# Designing a minibinder against a head-tail adaptor protein

The target was a head-tail adaptor protein from Enterobacterales.

Target sequence: MRAGDLKDRVMLQKPVTSRAASGQQVITFEDVKPVWAKLEPISNRKIREGAQDQIVDTYLITLRPRDDVQKGWRVVTKHLIFTVRSPDRSKRDRLVLTGEADIVDDRTSGKSRA

Starting binder sequence: GEEDDDEDAGRPLSDDQIEWLFLLKFRNFSARDIRRFRPVFVLHAKRDPRSVNRWFRMSDAELRREMARLAARLQ

Here is the predicted structure of the unmutated complex.
């Protein structure tokens, strides 16, 4: 796999669990390292969550091989933040992640909705 | 340390990638700091892309000190 195949600069983030003053667990994310990645959209689907609909985009995210990325990590890009659903290490020369991003309706900023 | 097992660490960044990395890393900084440090970050990220990885390992306090140091050298 060539460096030119990985065209996007992204940030890897790992989840960190802490406790709020109430004692409730809170998950935050720490920046780990910017890396080069290939981002390939593979599906979108509507997910109903409570009274609201959400659209979830699923991407294949290809990185150089690395052992640290796990389910629950994030891949932060210019346009979307992906939650890692699974790492696939079956290929020796790459790590392929399945990542999901929440997209709330296809709007640009500031535009009102019906 | 500062070892980087990413064989692509020195790979040149585009202007758009540099701007995005700046906005990402400085997301919790004041508007005044953002205006002050943007040109410094952009210039040095372009000259030495490996520095970006080092900056991303820094805390906000460390990063502010580093950017202020680099800014003083531009004057």
């Amino acid at each position: 796999m060539r460096a030119g195949d990985l065209k996007d600069r992204v940030m890897l983030q790992k989840p960190v669990t802490s406790r709020a003053a109430s004692g409730q667990q809170v998950i935050t994310f720490e920046d780990v390292k910017p890396v080069w990645a290939k981002l390939e959209p593979i599906s979108n689907r509507k997910i109903r969550e409570g009274a609201q609909d959400q659209i979830v985009d699923t991407y294949l995210i290809t990185l150089r091989p690395r052992d640290d990325v796990q389910k629950g990590w994030r891949v932060v890009t210019k346009h979307l933040i992906f939650t890692v659903r699974s790492p696939d290490r079956s290929k020796r020369d790459r790590l392929v992640l399945t990542g999901e991003a929440d997209i709330v309706d296809d709007r640009t900023s500031g535009k009102s909705r019906a | 340390g500062e070892e980087d097992d990413d064989e692509d660490a020195g790979r040149p960044l585009s202007d758009d990638q540099i701007e995005w990395l700046f906005l990402l890393k400085f997301r919790n900084f004041s508007a005044r700091d953002i205006r002050r440090f943007r040109p410094v970050f952009v210039l040095h990220a372009k000259r030495d892309p490996r520095s970006v990885n080092r900056w991303f390992r820094m805390s906000d306090a460390e990063l502010r000190r580093e950017m202020a140091r680099l800014a003083a050298r531009l004057q």

Every structure and binding outcome described here was predicted by computation, and none was measured.

## The N-terminal loop and helix 1

The first mutant, p.Glu7Phe, was predicted to bind far worse than the starting design. Glu7, in the binder's N-terminal loop, had formed a salt bridge with target Arg64. With a bulky, uncharged phenylalanine there, the binder could not be placed reliably on the target, so the structural cause remained uncertain.

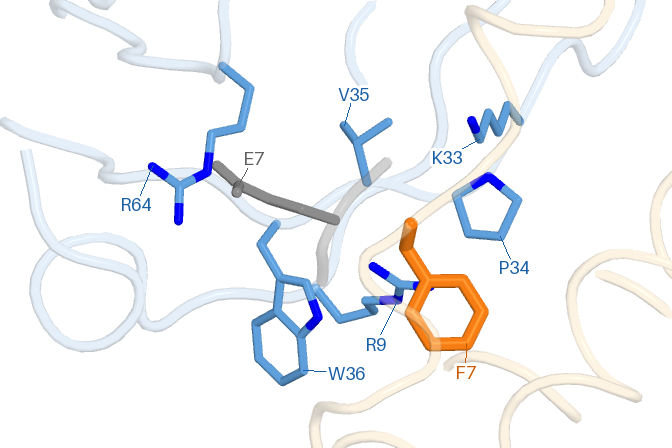
The p.Glu7Phe mutant laid onto the earlier pose, with the old side chain gray, the new one orange and target residues, including Lys33, Trp36 and Arg64, blue. Only one of the repeated predictions is pictured each time, with dashes for its possible hydrogen bonds; a bond that most other predictions lack is treated as absent in the text.

In helix 1, p.Gln17Asp gave better predicted binding and became the best design so far. Glutamine had rested against target Arg9 and Trp36. Aspartate kept the Arg9 contact, left Trp36 and formed a salt bridge with target Lys78, so its negative charge probably suited this basic patch. Meanwhile, binder Trp20 gained contact with target Met11, and binder Leu21 lost contact with Arg9.

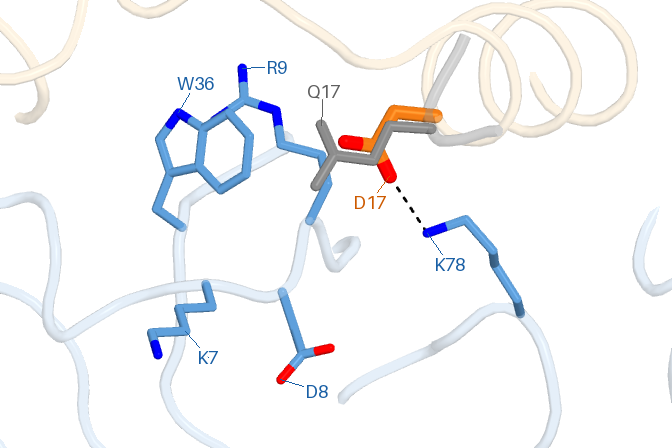
The p.Gln17Asp substitution with target Arg9, Trp36 and Lys78.

The double mutant p.Arg27Pro + p.Ile34Thr was predicted to bind worse than the best design so far. Proline removed the salt bridge between binder Arg27, in the loop after helix 1, and target Asp31. Position 34, in helix 2, had no lasting target contact before or after. The lost charge pair was a plausible cause, although neither substitution was tested alone.

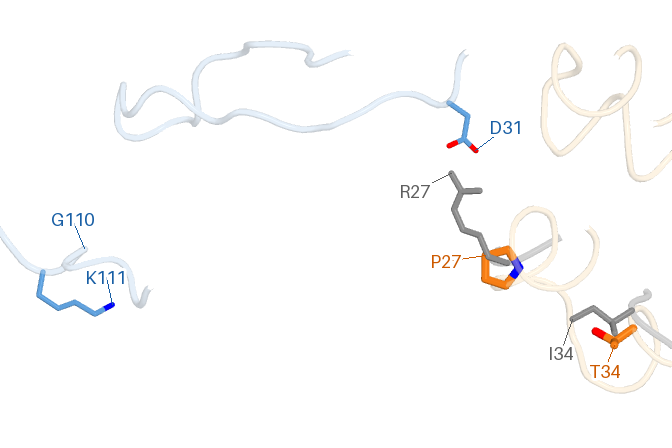
The p.Arg27Pro + p.Ile34Thr mutant with target Asp31, Gly110 and Lys111.

Back in the N-terminal loop, p.Arg11Gln made predicted binding worse. Arginine had hydrogen-bonded to the backbone of target Ala3 and Leu6 while lying against Ala3 and Trp36. Glutamine preserved the Leu6 bond and the Trp36 contact but lost Ala3, perhaps because it is shorter and has fewer hydrogen-bond donors.

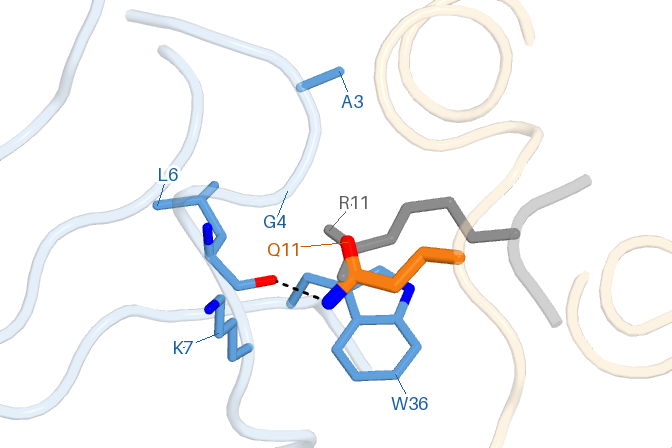
The p.Arg11Gln substitution with target Ala3, Leu6 and Trp36.

Predicted binding was essentially unchanged by p.Leu23Glu, which was not kept. Neither side chain at this helix 1 position engaged the target steadily, which may explain why a charge could replace a hydrophobic group.

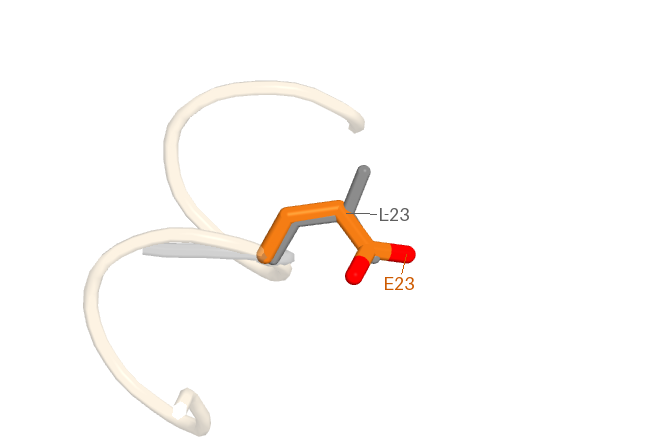
The p.Leu23Glu substitution, with no target residue near enough to draw.

With p.Glu2Ile + p.Arg11Pro, both in the N-terminal loop, the design was predicted to bind far worse. Glu2 had only grazed target Lys33, and isoleucine made no persistent contact. Pro11 still touched target Trp36 but, having no hydrogen-bond donor, lost the bonds to the target backbone. The binder shifted, and its Asp8 stopped packing against Trp36. Position 11 was the likelier cause, though this mutant did not separate the two.

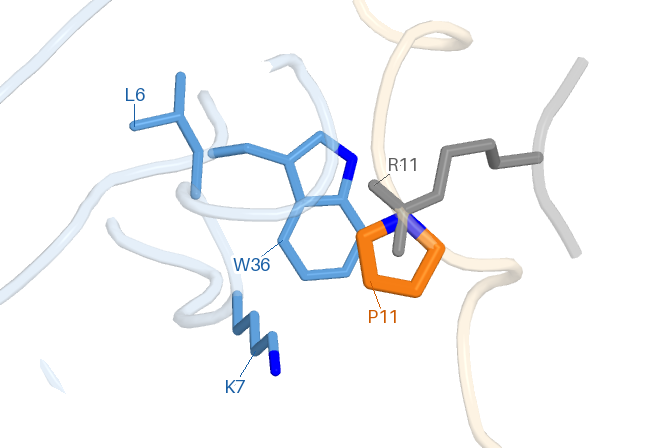
The p.Arg11Pro substitution with target Leu6, Lys7 and Trp36, the old binder laid onto the new pose.

The helix 1 mutant p.Asp17Ser was predicted to bind far worse. Aspartate had touched target Arg9 and paired with Lys78, whereas serine yielded no trustworthy model of the complex. A small, neutral side chain probably offered these basic residues too little, but its contacts could not be assessed.

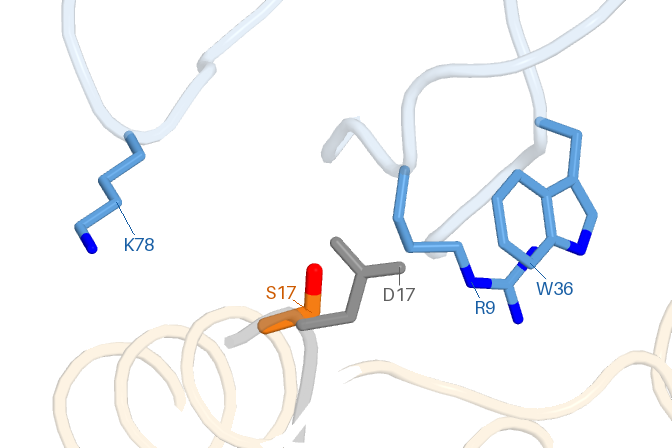
The p.Asp17Ser substitution with target Arg9, Trp36 and Lys78.

Reversing a loop charge with p.Arg11Glu made predicted binding far worse. Glutamate retained only the contact with target Trp36, and the binder changed position. Like proline, a carboxylate cannot donate hydrogen bonds, which supported the inference that the bonds to the backbone of target Ala3 and Leu6 helped anchor this loop.

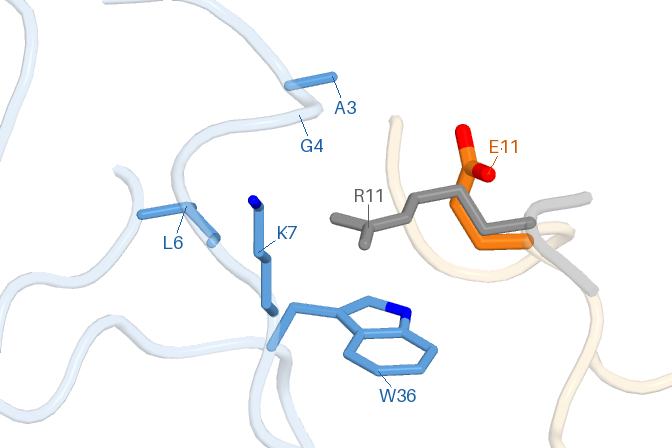
The p.Arg11Glu substitution with target Ala3, Leu6 and Trp36.

## Helix 3, helix 1 and the loop beside target Arg64

In helix 3, p.Asn53Phe was predicted to bind far worse. Asparagine had hydrogen-bonded to target Arg9, while phenylalanine lay against target Lys33 instead. The nonpolar contact apparently did not make up for the polar one.

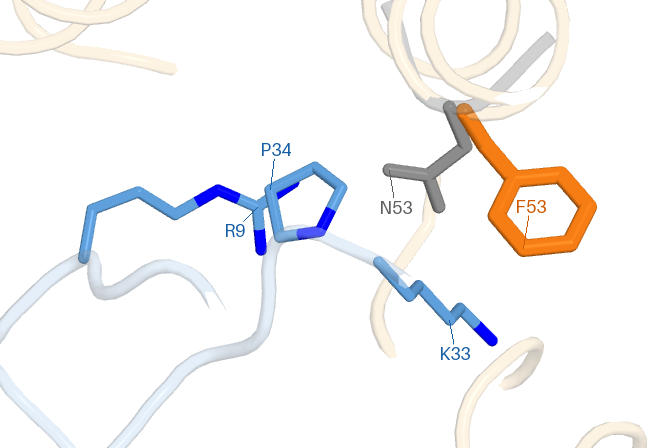
The p.Asn53Phe substitution with target Arg9, Lys33 and Pro34.

The p.Phe26Val mutant, in helix 1, was predicted to bind about as well as the best design so far and was set aside. Neither residue held a contact with the target. Binder Leu21 newly touched target Pro34, without evident benefit.

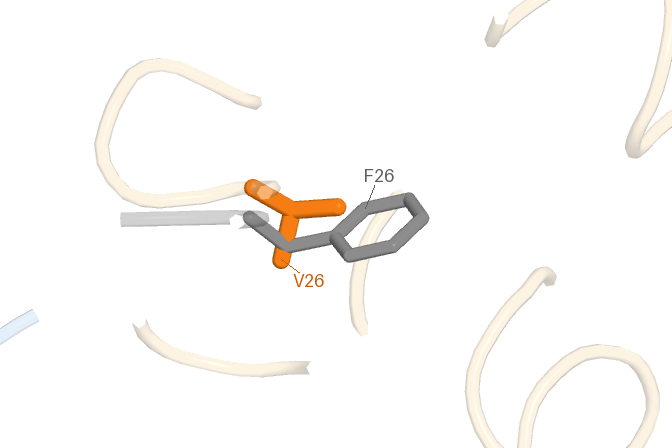
The p.Phe26Val substitution, with no target residue within drawing range.

Predicted binding improved with p.Glu7Pro, which was carried forward. In the loop, proline packed against target Arg64 in place of the glutamate's salt bridge. Binder Asp5 also lost its salt bridge to target Lys33, while binder Leu21 gained contact with target Pro34. Proline restricts backbone motion and may have favored a suitable loop shape. The result also suggested that losing the charge was not enough to explain the phenylalanine outcome here.

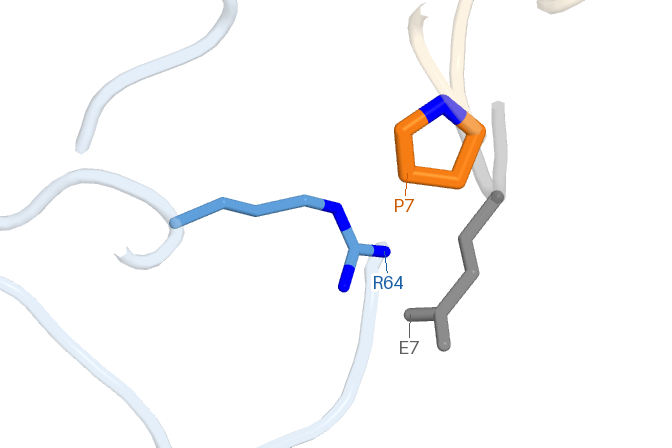
The p.Glu7Pro substitution with target Arg64.

The helix 3 substitution p.Asn53Trp led to worse predicted binding. Tryptophan leaned on target Lys33 and Pro34 but gave up the hydrogen bond to Arg9. Both aromatic replacements thus pointed to a preference for the small polar amide.

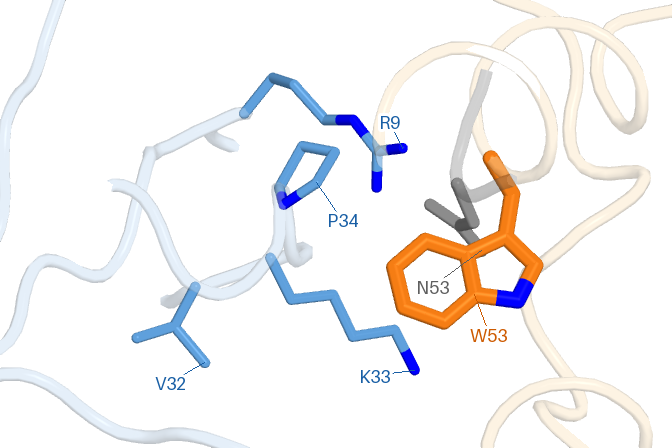
The p.Asn53Trp substitution with target Arg9, Lys33 and Pro34.

## The hydrophobic face and its surroundings

In helix 1, p.Trp20Phe left predicted binding about the same and was not adopted. Tryptophan had touched target Arg9, Val10, Met11, Val76, Thr77 and Lys78. The smaller ring lost Arg9 and Met11 but held the rest, and binder Leu21 switched from target Pro34 to Arg9. A single aromatic ring seemed sufficient for this patch.

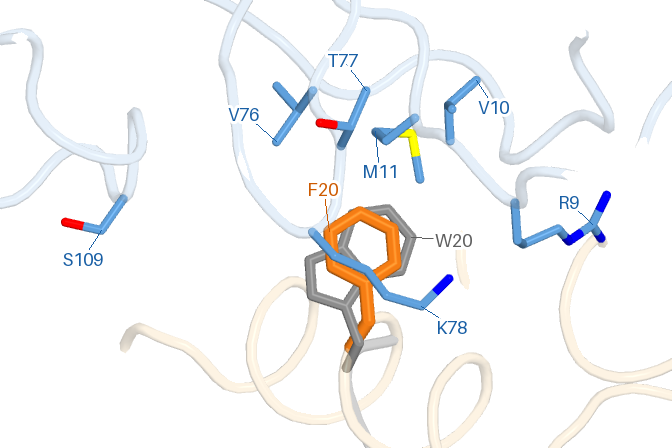
The p.Trp20Phe substitution with target Arg9, Val10, Met11, Val76, Thr77 and Lys78.

Together, p.Leu24Ile + p.Phe56Met were predicted to bind worse. Position 24 in helix 1 still touched target Met11, and position 56 in helix 3 still touched Met11 and Pro34, so those contacts did not explain the decline. Binder Leu21 gained contact with target Arg9, and binder Arg57 came close to target Lys33. Repulsion between the latter pair may have contributed, but neither substitution could be singled out.

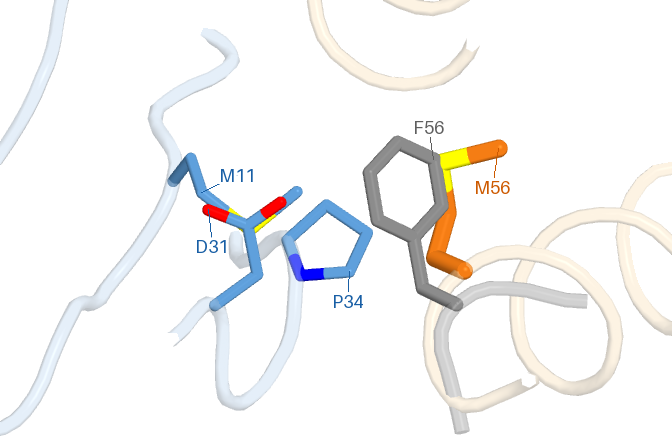
The p.Phe56Met substitution with target Met11, Asp31 and Pro34.

The p.Lys25Arg mutant was predicted to bind better and became the best design so far. Neither basic side chain at this helix 1 position made sustained contact with the target, leaving the gain unexplained.

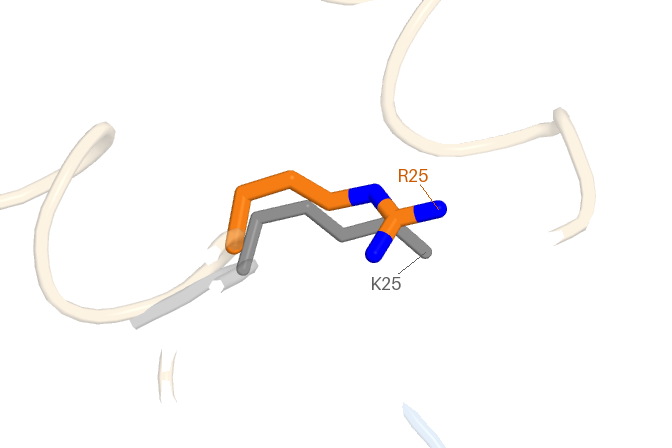
The p.Lys25Arg substitution, with no target residue close enough to show.

Combining p.Gly10Asp + p.Trp20Phe improved predicted binding, and both were kept. Loop position 10 had no stable target contact in either form. Phe20 again held target Val10, Val76, Thr77 and Lys78 while losing Arg9 and Met11. Binder Leu21 picked up target Arg9, and binder Phe56 picked up target Asp31. Because p.Trp20Phe alone had been neutral in an earlier design, the gain may have come from Asp10, which is less flexible than glycine, or from the combination.

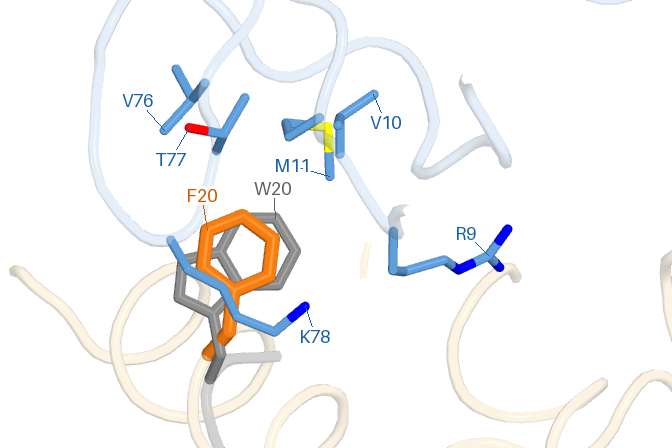
The p.Trp20Phe substitution of the double mutant with target Val10, Val76, Thr77 and Lys78.

Far worse binding was predicted for p.Leu13Phe + p.Leu21Phe. At loop position 13, phenylalanine kept the contact with target Arg9 but lost Trp36. In helix 1, Phe21 extended the leucine's Arg9 contact to target Val10, Met11 and Pro34, while binder Phe20 lost Val10. The larger rings may have crowded the interface, although their separate effects were unknown.

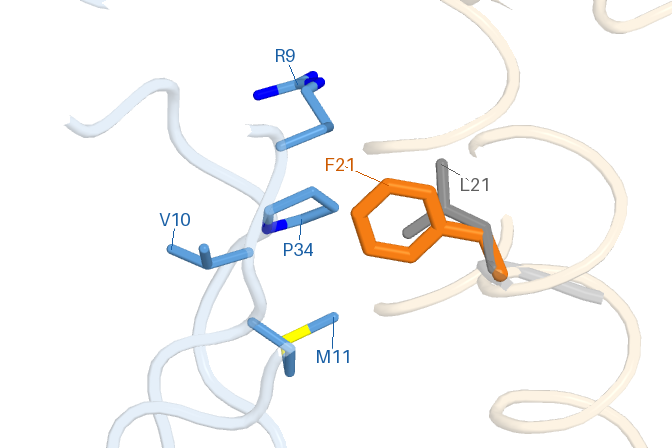
The p.Leu21Phe substitution with target Arg9, Val10, Met11 and Pro34.

## The interface as a whole

The best design overall carried p.Glu7Pro + p.Gly10Asp + p.Gln17Asp + p.Trp20Phe + p.Lys25Arg. It was predicted to bind far better than the starting design, and its interface was modelled with confidence.

Final binder sequence: GEEDDDPDADRPLSDDDIEFLFLLRFRNFSARDIRRFRPVFVLHAKRDPRSVNRWFRMSDAELRREMARLAARLQ

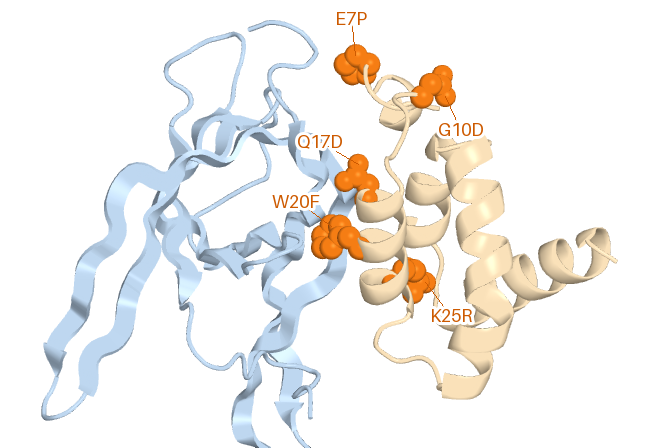
The final complex, with the target pale blue, the binder pale orange and the side chains that differ from the start as orange spheres.

In the binder's N-terminal loop, the predictions favored Pro7 against target Arg64, and Arg11 to bond with the target backbone at Leu6 and rest on Trp36. Binder Asp8 and Asp6 formed salt bridges with target Arg64 and Lys33 respectively, although neither was varied.

In helix 1, they favored an acidic residue at position 17, beside target Arg9 and Lys78, and accepted either tryptophan or phenylalanine at position 20, against target Val10 and Val76 to Lys78. Binder Leu13, Leu21, Leu24 and Phe56 supplied hydrophobic packing around target Arg9 and Met11, and binder Arg27 paired with target Asp31. The case for retaining these five came only from double mutants. Binder Asn53 was preferred to aromatic residues, although its hydrogen bond was not among the final contacts, and Asp10 and Arg25 were carried forward without steady target contacts.

The predictions argued against replacing binder Arg11 with glutamine, proline or glutamate, against serine at position 17, against aromatic rings at positions 7 or 53, and against enlarging Leu13 and Leu21 together.